# Shaping a minibinder for Trypanosoma cruzi EF-1-gamma

We begin with a helical minibinder of 81 residues that the model cannot place on its target with any certainty. That target is the C-terminal domain of elongation factor 1-gamma from Trypanosoma cruzi.

Target sequence: KPNPLDELPPSPFVLDAFKREYSNTDTRTVAAPYFFQHYDAAGYTTFWCRYKYNEDNKMQFMTANLIRGWFQRMEHVRKYAFGVALIIGEERRHDIVALWVFRGRGMPAIVEDVEDTELFDWEEVADVAAQRERITDYLSWEGPTIPRPVLEGRVFK

Starting binder: GEERRKILLAMILPLNARYDIPDAQEEALIDMEEEIEHNGLADTEEGKAAIAEIEAEKEELRAEQEAINAAVKVLIPLYEQ

Here is the predicted structure of the unmutated complex.
């Protein structure tokens, strides 16, 4: 079946090009500026994402496995999304937080259909440029806008 | 007590380390699939066959990871006691 996201008008922000910048360049001095220079708010939606049930997180590796399973179930979204998930805090007391960039306006139906989606709170970033420091910190897995130490992260690209 | 926790952790950590192996293998498979797509080969007969093999292997790796997680889930409550 055709994915409605494939029928959207072309965007000047080419997600695959950003993914290559992210993978091959310094995040703070090259990839993050590239994101802000090219981001298309009419063609993409960015979300902050926070896991609802962090009180259940005990062993960090099991929390990491939760994120790995989440990304596996998101695989069909790969062409339409970029994400960063971070585990922040300490070994037996940590949170999952994430930044997601999706093609199109709003949350795609193919993301809403992933069972993990309901386990998180989602907050749209209304003005990406206004959130430059926080987005850059998430992309870099470090920085002052992240309220607790980053234990580890994972990129969806 | 503490001795019991050390024994249970010694069982859990190697199982979780085995989880990392199929995770890394899956990342390599994703990279291979992406290479096929970037080179414009996904619609060729050879590319379709390669993608099908990659997808089948990803399914096997996921099943292995689920089995490992299930084993760890049996041990976690004993460790937490």
């Amino acid at each position: 079946k055709p994915n409605p996201l494939d029928e959207l008008p072309p965007s000047p922000f080419v997600l695959d090009a950003f993914k290559r910048e992210y993978s091959n360049t310094d995040t703070r001095t090259v990839a993050a500026p590239y994101f802000f220079q090219h981001y298309d708010a009419a063609g993409y939606t960015t979300f902050w994402c926070r896991y609802k049930y962090n009180e259940d997180n005990k062993m960090q590796f099991m929390t990491a496995n939760l994120i790995r399973g989440w990304f596996q179930r998101m695989e069909h979204v790969r062409k339409y999304a970029f994400g960063v998930a971070l585990i922040i805090g300490e070994e037996r007391r940590h949170d999952i937080v994430a930044l997601w960039v999706f093609r199109g306006r709003g949350m795609p139906a193919i993301v809403e259909d992933v069972e993990d989606t309901e386990l998180f709170d989602w907050e749209e970033v209304a003005d990406v440029a206004a959130q430059r420091e926080r987005i850059t910190d998430y992309l870099s897995w470090e920085g002052p806008t992240i309220p607790r130490p980053v234990l580890e992260g994972r990129v969806f690209k | 007590g503490e001795e019991r926790r050390k024994i249970l952790l010694a069982m859990i950590l190697p199982l979780n380390a085995r989880y990392d192996i199929p995770d890394a293998q899956e990342e390599a498979l994703i990279d291979m699939e992406e290479e096929i797509e970037h080179n414009g080969l996904a619609d060729t007969e050879e590319g379709k066959a390669a993608i099908a093999e990659i997808e089948a292997e990803k399914e096997e790796l996921r099943a292995e990871q689920e089995a490992i997680n299930a084993a760890v889930k049996v041990l976690i409550p004993l460790y937490e006691q």

Every structure and every shift in binding here is a computed prediction, unconfirmed by measurement. We compare each mutant with the parent, meaning the best design so far, and all changes are made in the binder.

## 1. H38W+R62W

H38W+R62W ranks better than the starting design and becomes the parent. The binder now has a definite placement: W38, on helix 1, rests against target D16, A17 and R20, while W62, on helix 2, lies against target Q72 and E75. Broad tryptophan rings can cover the carbon stems of polar side chains, which may anchor both helices, though we cannot credit either change alone.

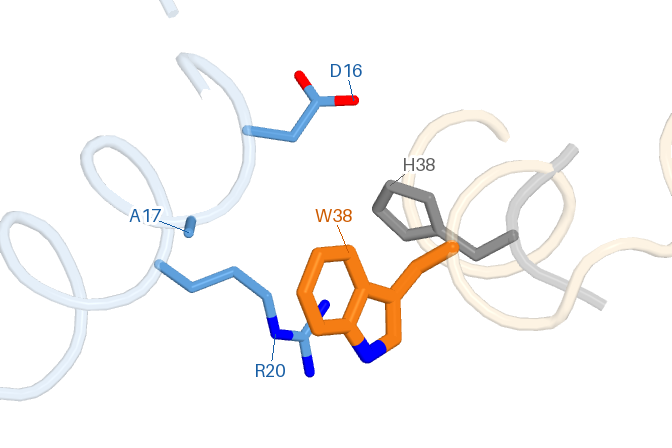
H38W beside target D16, A17 and R20, with the old side chain gray, the new one orange and target residues blue. In every panel, a dashed line is a polar contact in that particular model; the text follows the consensus of the predictions, so the two can differ.

## 2. N16Q

N16Q is predicted to stabilize the complex, so we keep it. Like the asparagine before it, this helix 1 glutamine touches target F61 and hydrogen bonds to target N65. Its extra methylene may let the amide reach the same partners more comfortably.

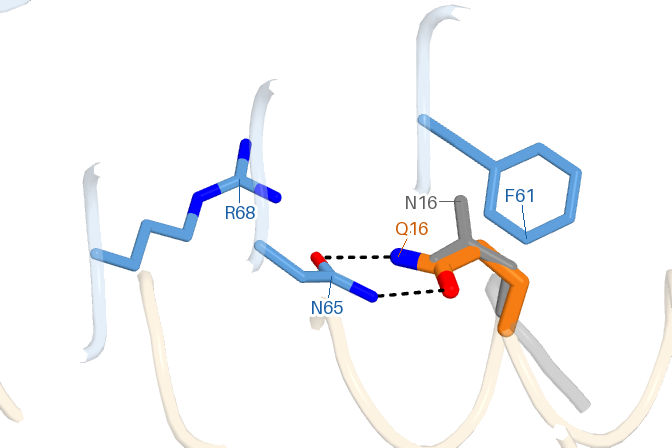
N16Q with target F61, N65 and R68.

## 3. E80Y

E80Y ranks about level with the parent, which stays. Near the end of helix 2, a salt bridge to target R92 gives way to packing against target K58 and M59, and binder W38 loses touch with target D16. The gains and losses plausibly cancel.

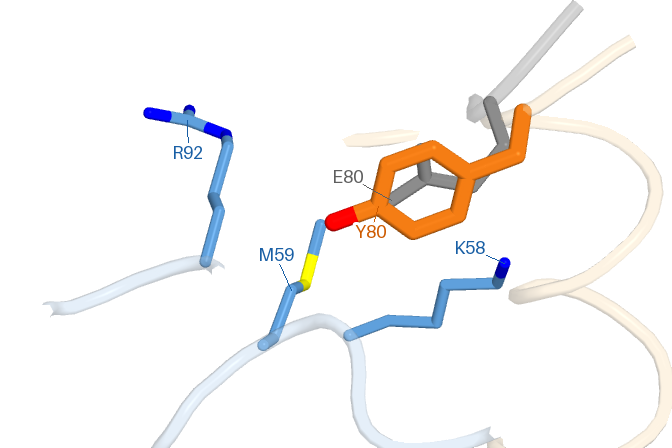
E80Y with target K58, M59 and R92.

## 4. Q16D

Q16D is inferior by the score and is dropped. Aspartate still meets target F61 but lacks the hydrogen bond to target N65. Contacts shift elsewhere too: binder D31 loses its salt bridge to target K157, while binder E66 gains one to target R73. Since the similarly sized asparagine reaches N65, the likely trouble is aspartate's charge or its inability to donate a hydrogen bond.

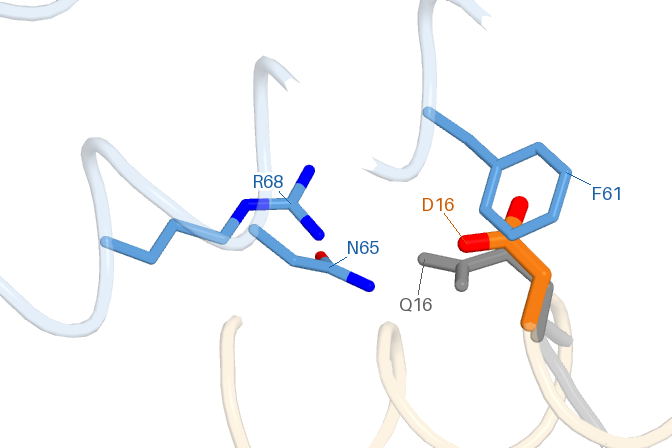
Q16D with target F61, N65 and R68.

## 5. E35D+Q65F

With E35D+Q65F the ranking hardly moves, and neither change is kept. On helix 1, the shorter acid preserves the salt bridge to target R20. On helix 2, phenylalanine gives up a hydrogen bond to target Q72 and leans on target R68. Binder D23 stops packing against that arginine and binder E27 loses its salt bridge to target R154, so the new packing may only offset the losses.

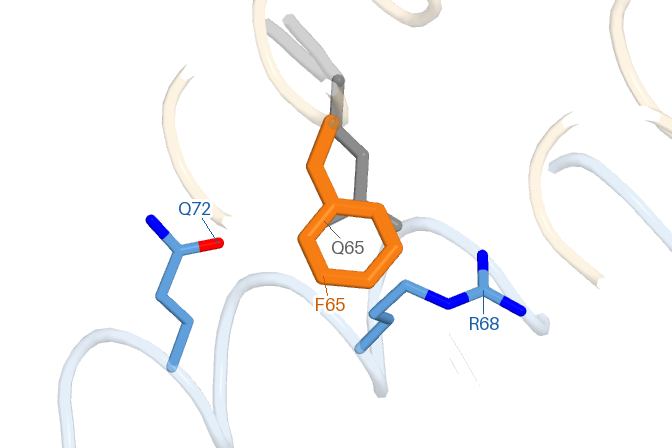
Q65F with target R68 and Q72.

## 6. Q16L+I30W

By the model, Q16L+I30W is far less likely to bind, and we discard it. In the parent, Q16 engages target F61 and N65, and I30, also on helix 1, sits against target R78. The mutant has no reliable placement at all. Leucine's side chain cannot hydrogen bond and tryptophan may be too bulky, but either or both could be responsible.

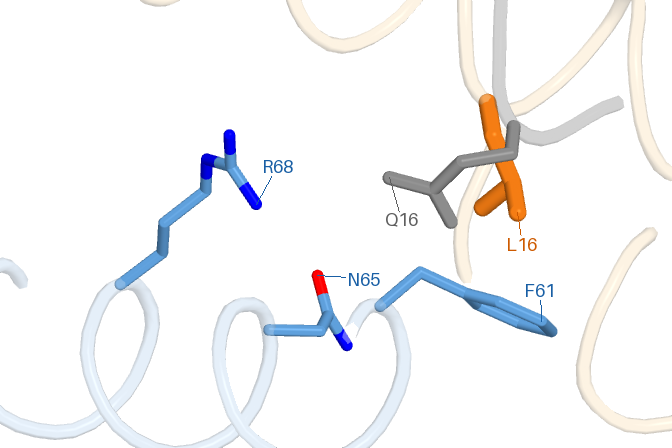
Q16L with target F61, N65 and R68.

## 7. I76V

I76V is superior by the score and carries forward. Isoleucine at this helix 2 site contacts target M59 and M62; valine keeps both and adds target F61. The smaller side chain perhaps lets the helix settle closer to this hydrophobic patch.

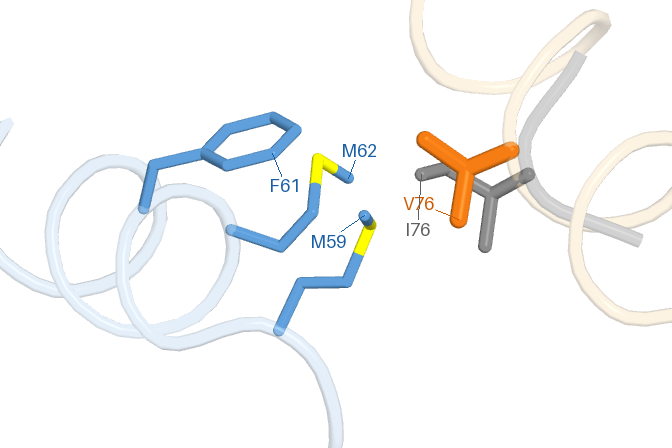
I76V with target M59, F61 and M62.

## 8. Y19F

Y19F leaves predicted stability essentially unchanged, so tyrosine stays. Either ring, projecting from helix 1, lies against target N65 and R68. Although some contacts shift elsewhere, this suggests that the hydroxyl contributes little.

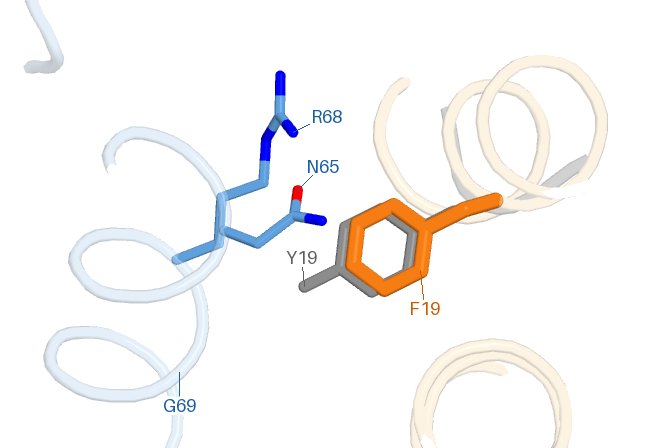
Y19F with target N65, R68 and G69.

## 9. P22K+E46D

P22K+E46D ranks far better and gives us a new parent. Neither position touches the target consistently, before or after, so direct contacts do not explain the result. Elsewhere, binder N69 gains a hydrogen bond to target N65 and binder K73 meets target M62, while binder E35 and W38 lose contacts. Replacing a proline may relax helix 1, but that change is not tested alone.

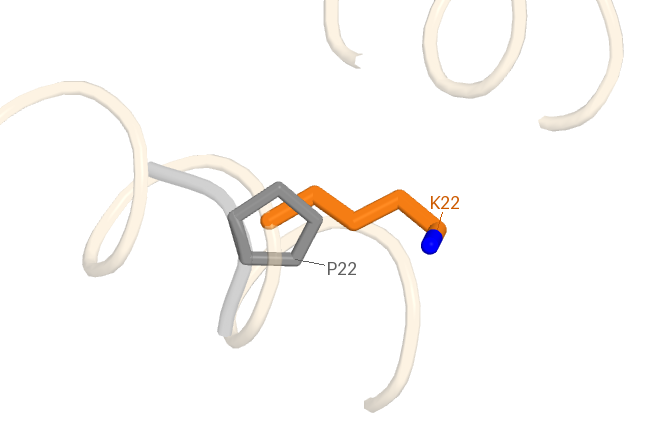
P22K, with no target residue near enough to draw.

## 10. V72I+P77A

The model finds V72I+P77A more likely to bind, and both helix 2 changes are kept. Valine touches target F61 and M62, whereas isoleucine touches only M62, and position 77 has no lasting target contact in either form. The contacts offer no clear reason. Alanine suits a helix better than proline, and binder E26 no longer sits near the like-charged target E75; either might help.

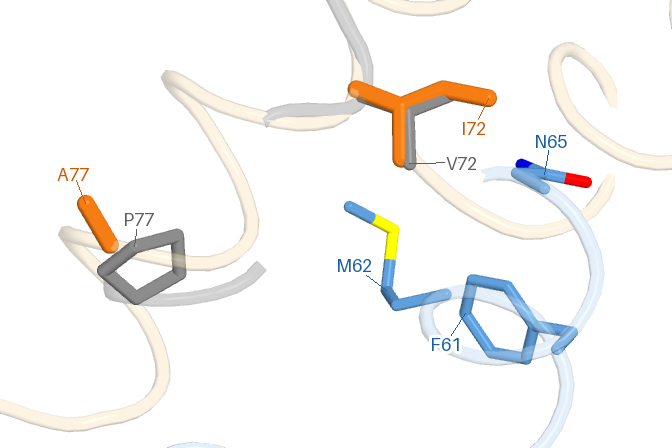
V72I+P77A with target F61, M62 and N65.

## 11. Q16D+Y19K

Q16D+Y19K is predicted to destabilize the complex greatly, and the parent stands. Aspartate again forfeits the hydrogen bond to target N65. The new lysine makes its own bond to N65, but puts a positive charge beside target R68, where the ring used to lie. Binder D20 also loses its salt bridge to that arginine. The drop exceeds that of Q16D alone, suggesting that lysine adds harm, although the parents differ.

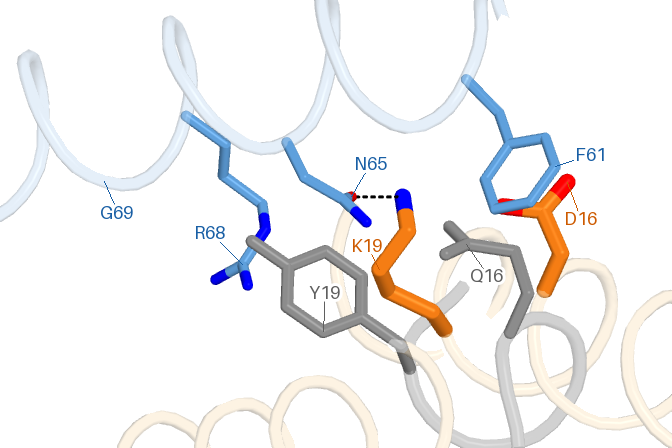
Q16D+Y19K with target F61, N65, R68 and G69.

## 12. R18Q+A50T

R18Q+A50T is comparable to the parent by the score and is set aside. These sites, on helices 1 and 2 respectively, make no persistent target contact in either design. Salt bridges return elsewhere, to target K157 and R20, perhaps offset by binder E26 approaching target E75 again.

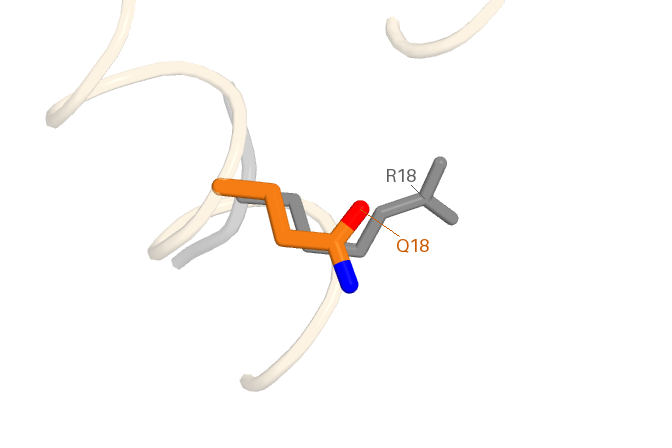
R18Q, with no target residue close enough to show.

## 13. E26S+E34Q+A71I

E26S+E34Q+A71I ranks slightly better and is adopted. On helix 1, serine gives up glutamate's hydrogen bond and packing with target Q72, while position 34 trades a salt bridge with target K157 for a hydrogen bond to its backbone. Position 71, on helix 2, remains without a steady target partner. Binder E27 gains packing against target R154, and binder V76 against target F61. The small benefit cannot be assigned to any single change.

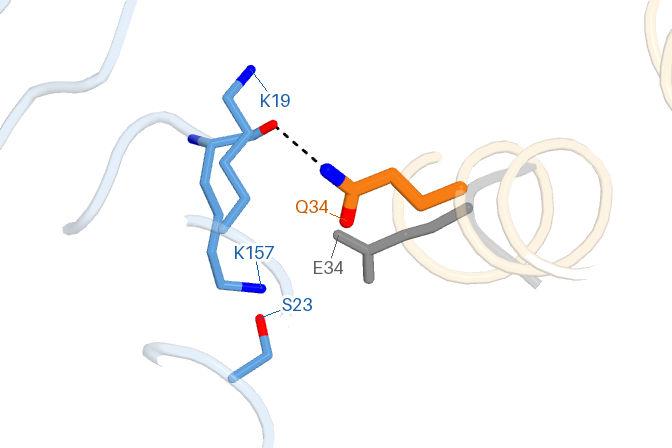
E34Q with target K19, S23 and K157.

## 14. Q34D+W62R

Q34D+W62R ranks worse, so we retain the parent. Aspartate leaves the backbone of target K157 for a salt bridge with target R78. Arginine keeps tryptophan's contact with target Q72 but loses target E75, and binder W38 loses a hydrogen bond to target D16. Added salt bridges apparently do not repay these losses, though either change could be at fault.

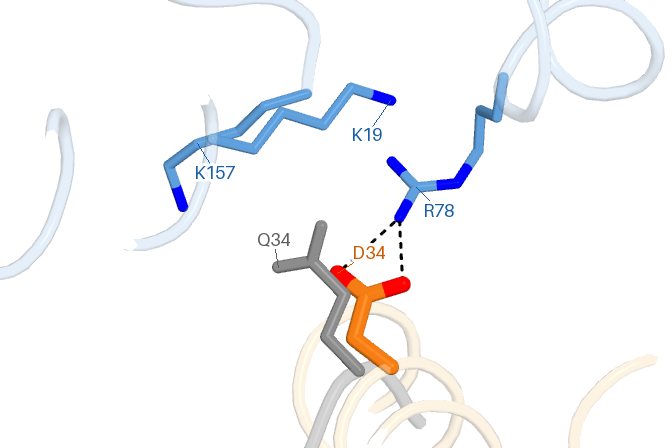
Q34D with target K19, R78 and K157.

## What this target wants from a binder

The best design overall is mutant 13, which ranks far better than the start and has a confidently predicted interface. It carries N16Q+P22K+E26S+E34Q+H38W+E46D+R62W+A71I+V72I+I76V+P77A.

Final binder: GEERRKILLAMILPLQARYDIKDAQSEALIDMEQEIEWNGLADTEDGKAAIAEIEAEKEELWAEQEAINAIIKVLVALYEQ

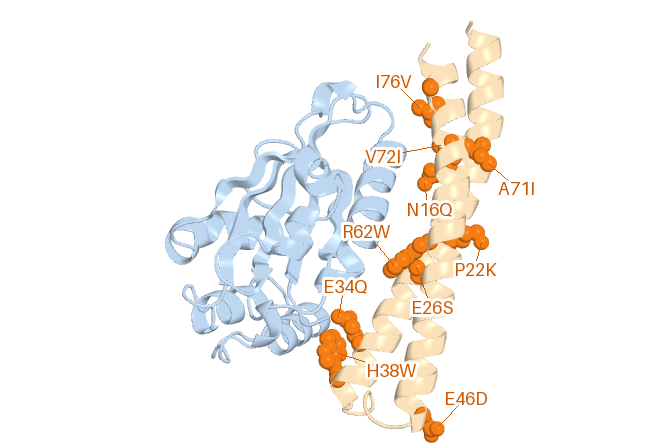
The final complex, with the target pale blue, the binder pale orange and side chains that differ from the start as orange spheres.

The predictions favor nonpolar cover for target M59, F61 and M62, supplied by binder I12, I72, V76 and Y79, with valine preferred to isoleucine at 76. Beside that patch, they favor a neutral amide at binder position 16, preferably glutamine, bonded to target N65. An aromatic ring suits binder position 19, while binder acids D20 and D23 pair with target R68, and D23 and E27 with target R154.

Further along, the favored design lays W38 against target K19, R20 and S23, and W62 against target Q72 and E75. Its Q34 bonds to the backbone of target K157. Mutants that replace helical prolines also rank better, although other changes always accompany those replacements.

The predictions argue against aspartate at binder position 16, particularly together with a lysine beside target R68, and against the combinations Q16L+I30W and Q34D+W62R.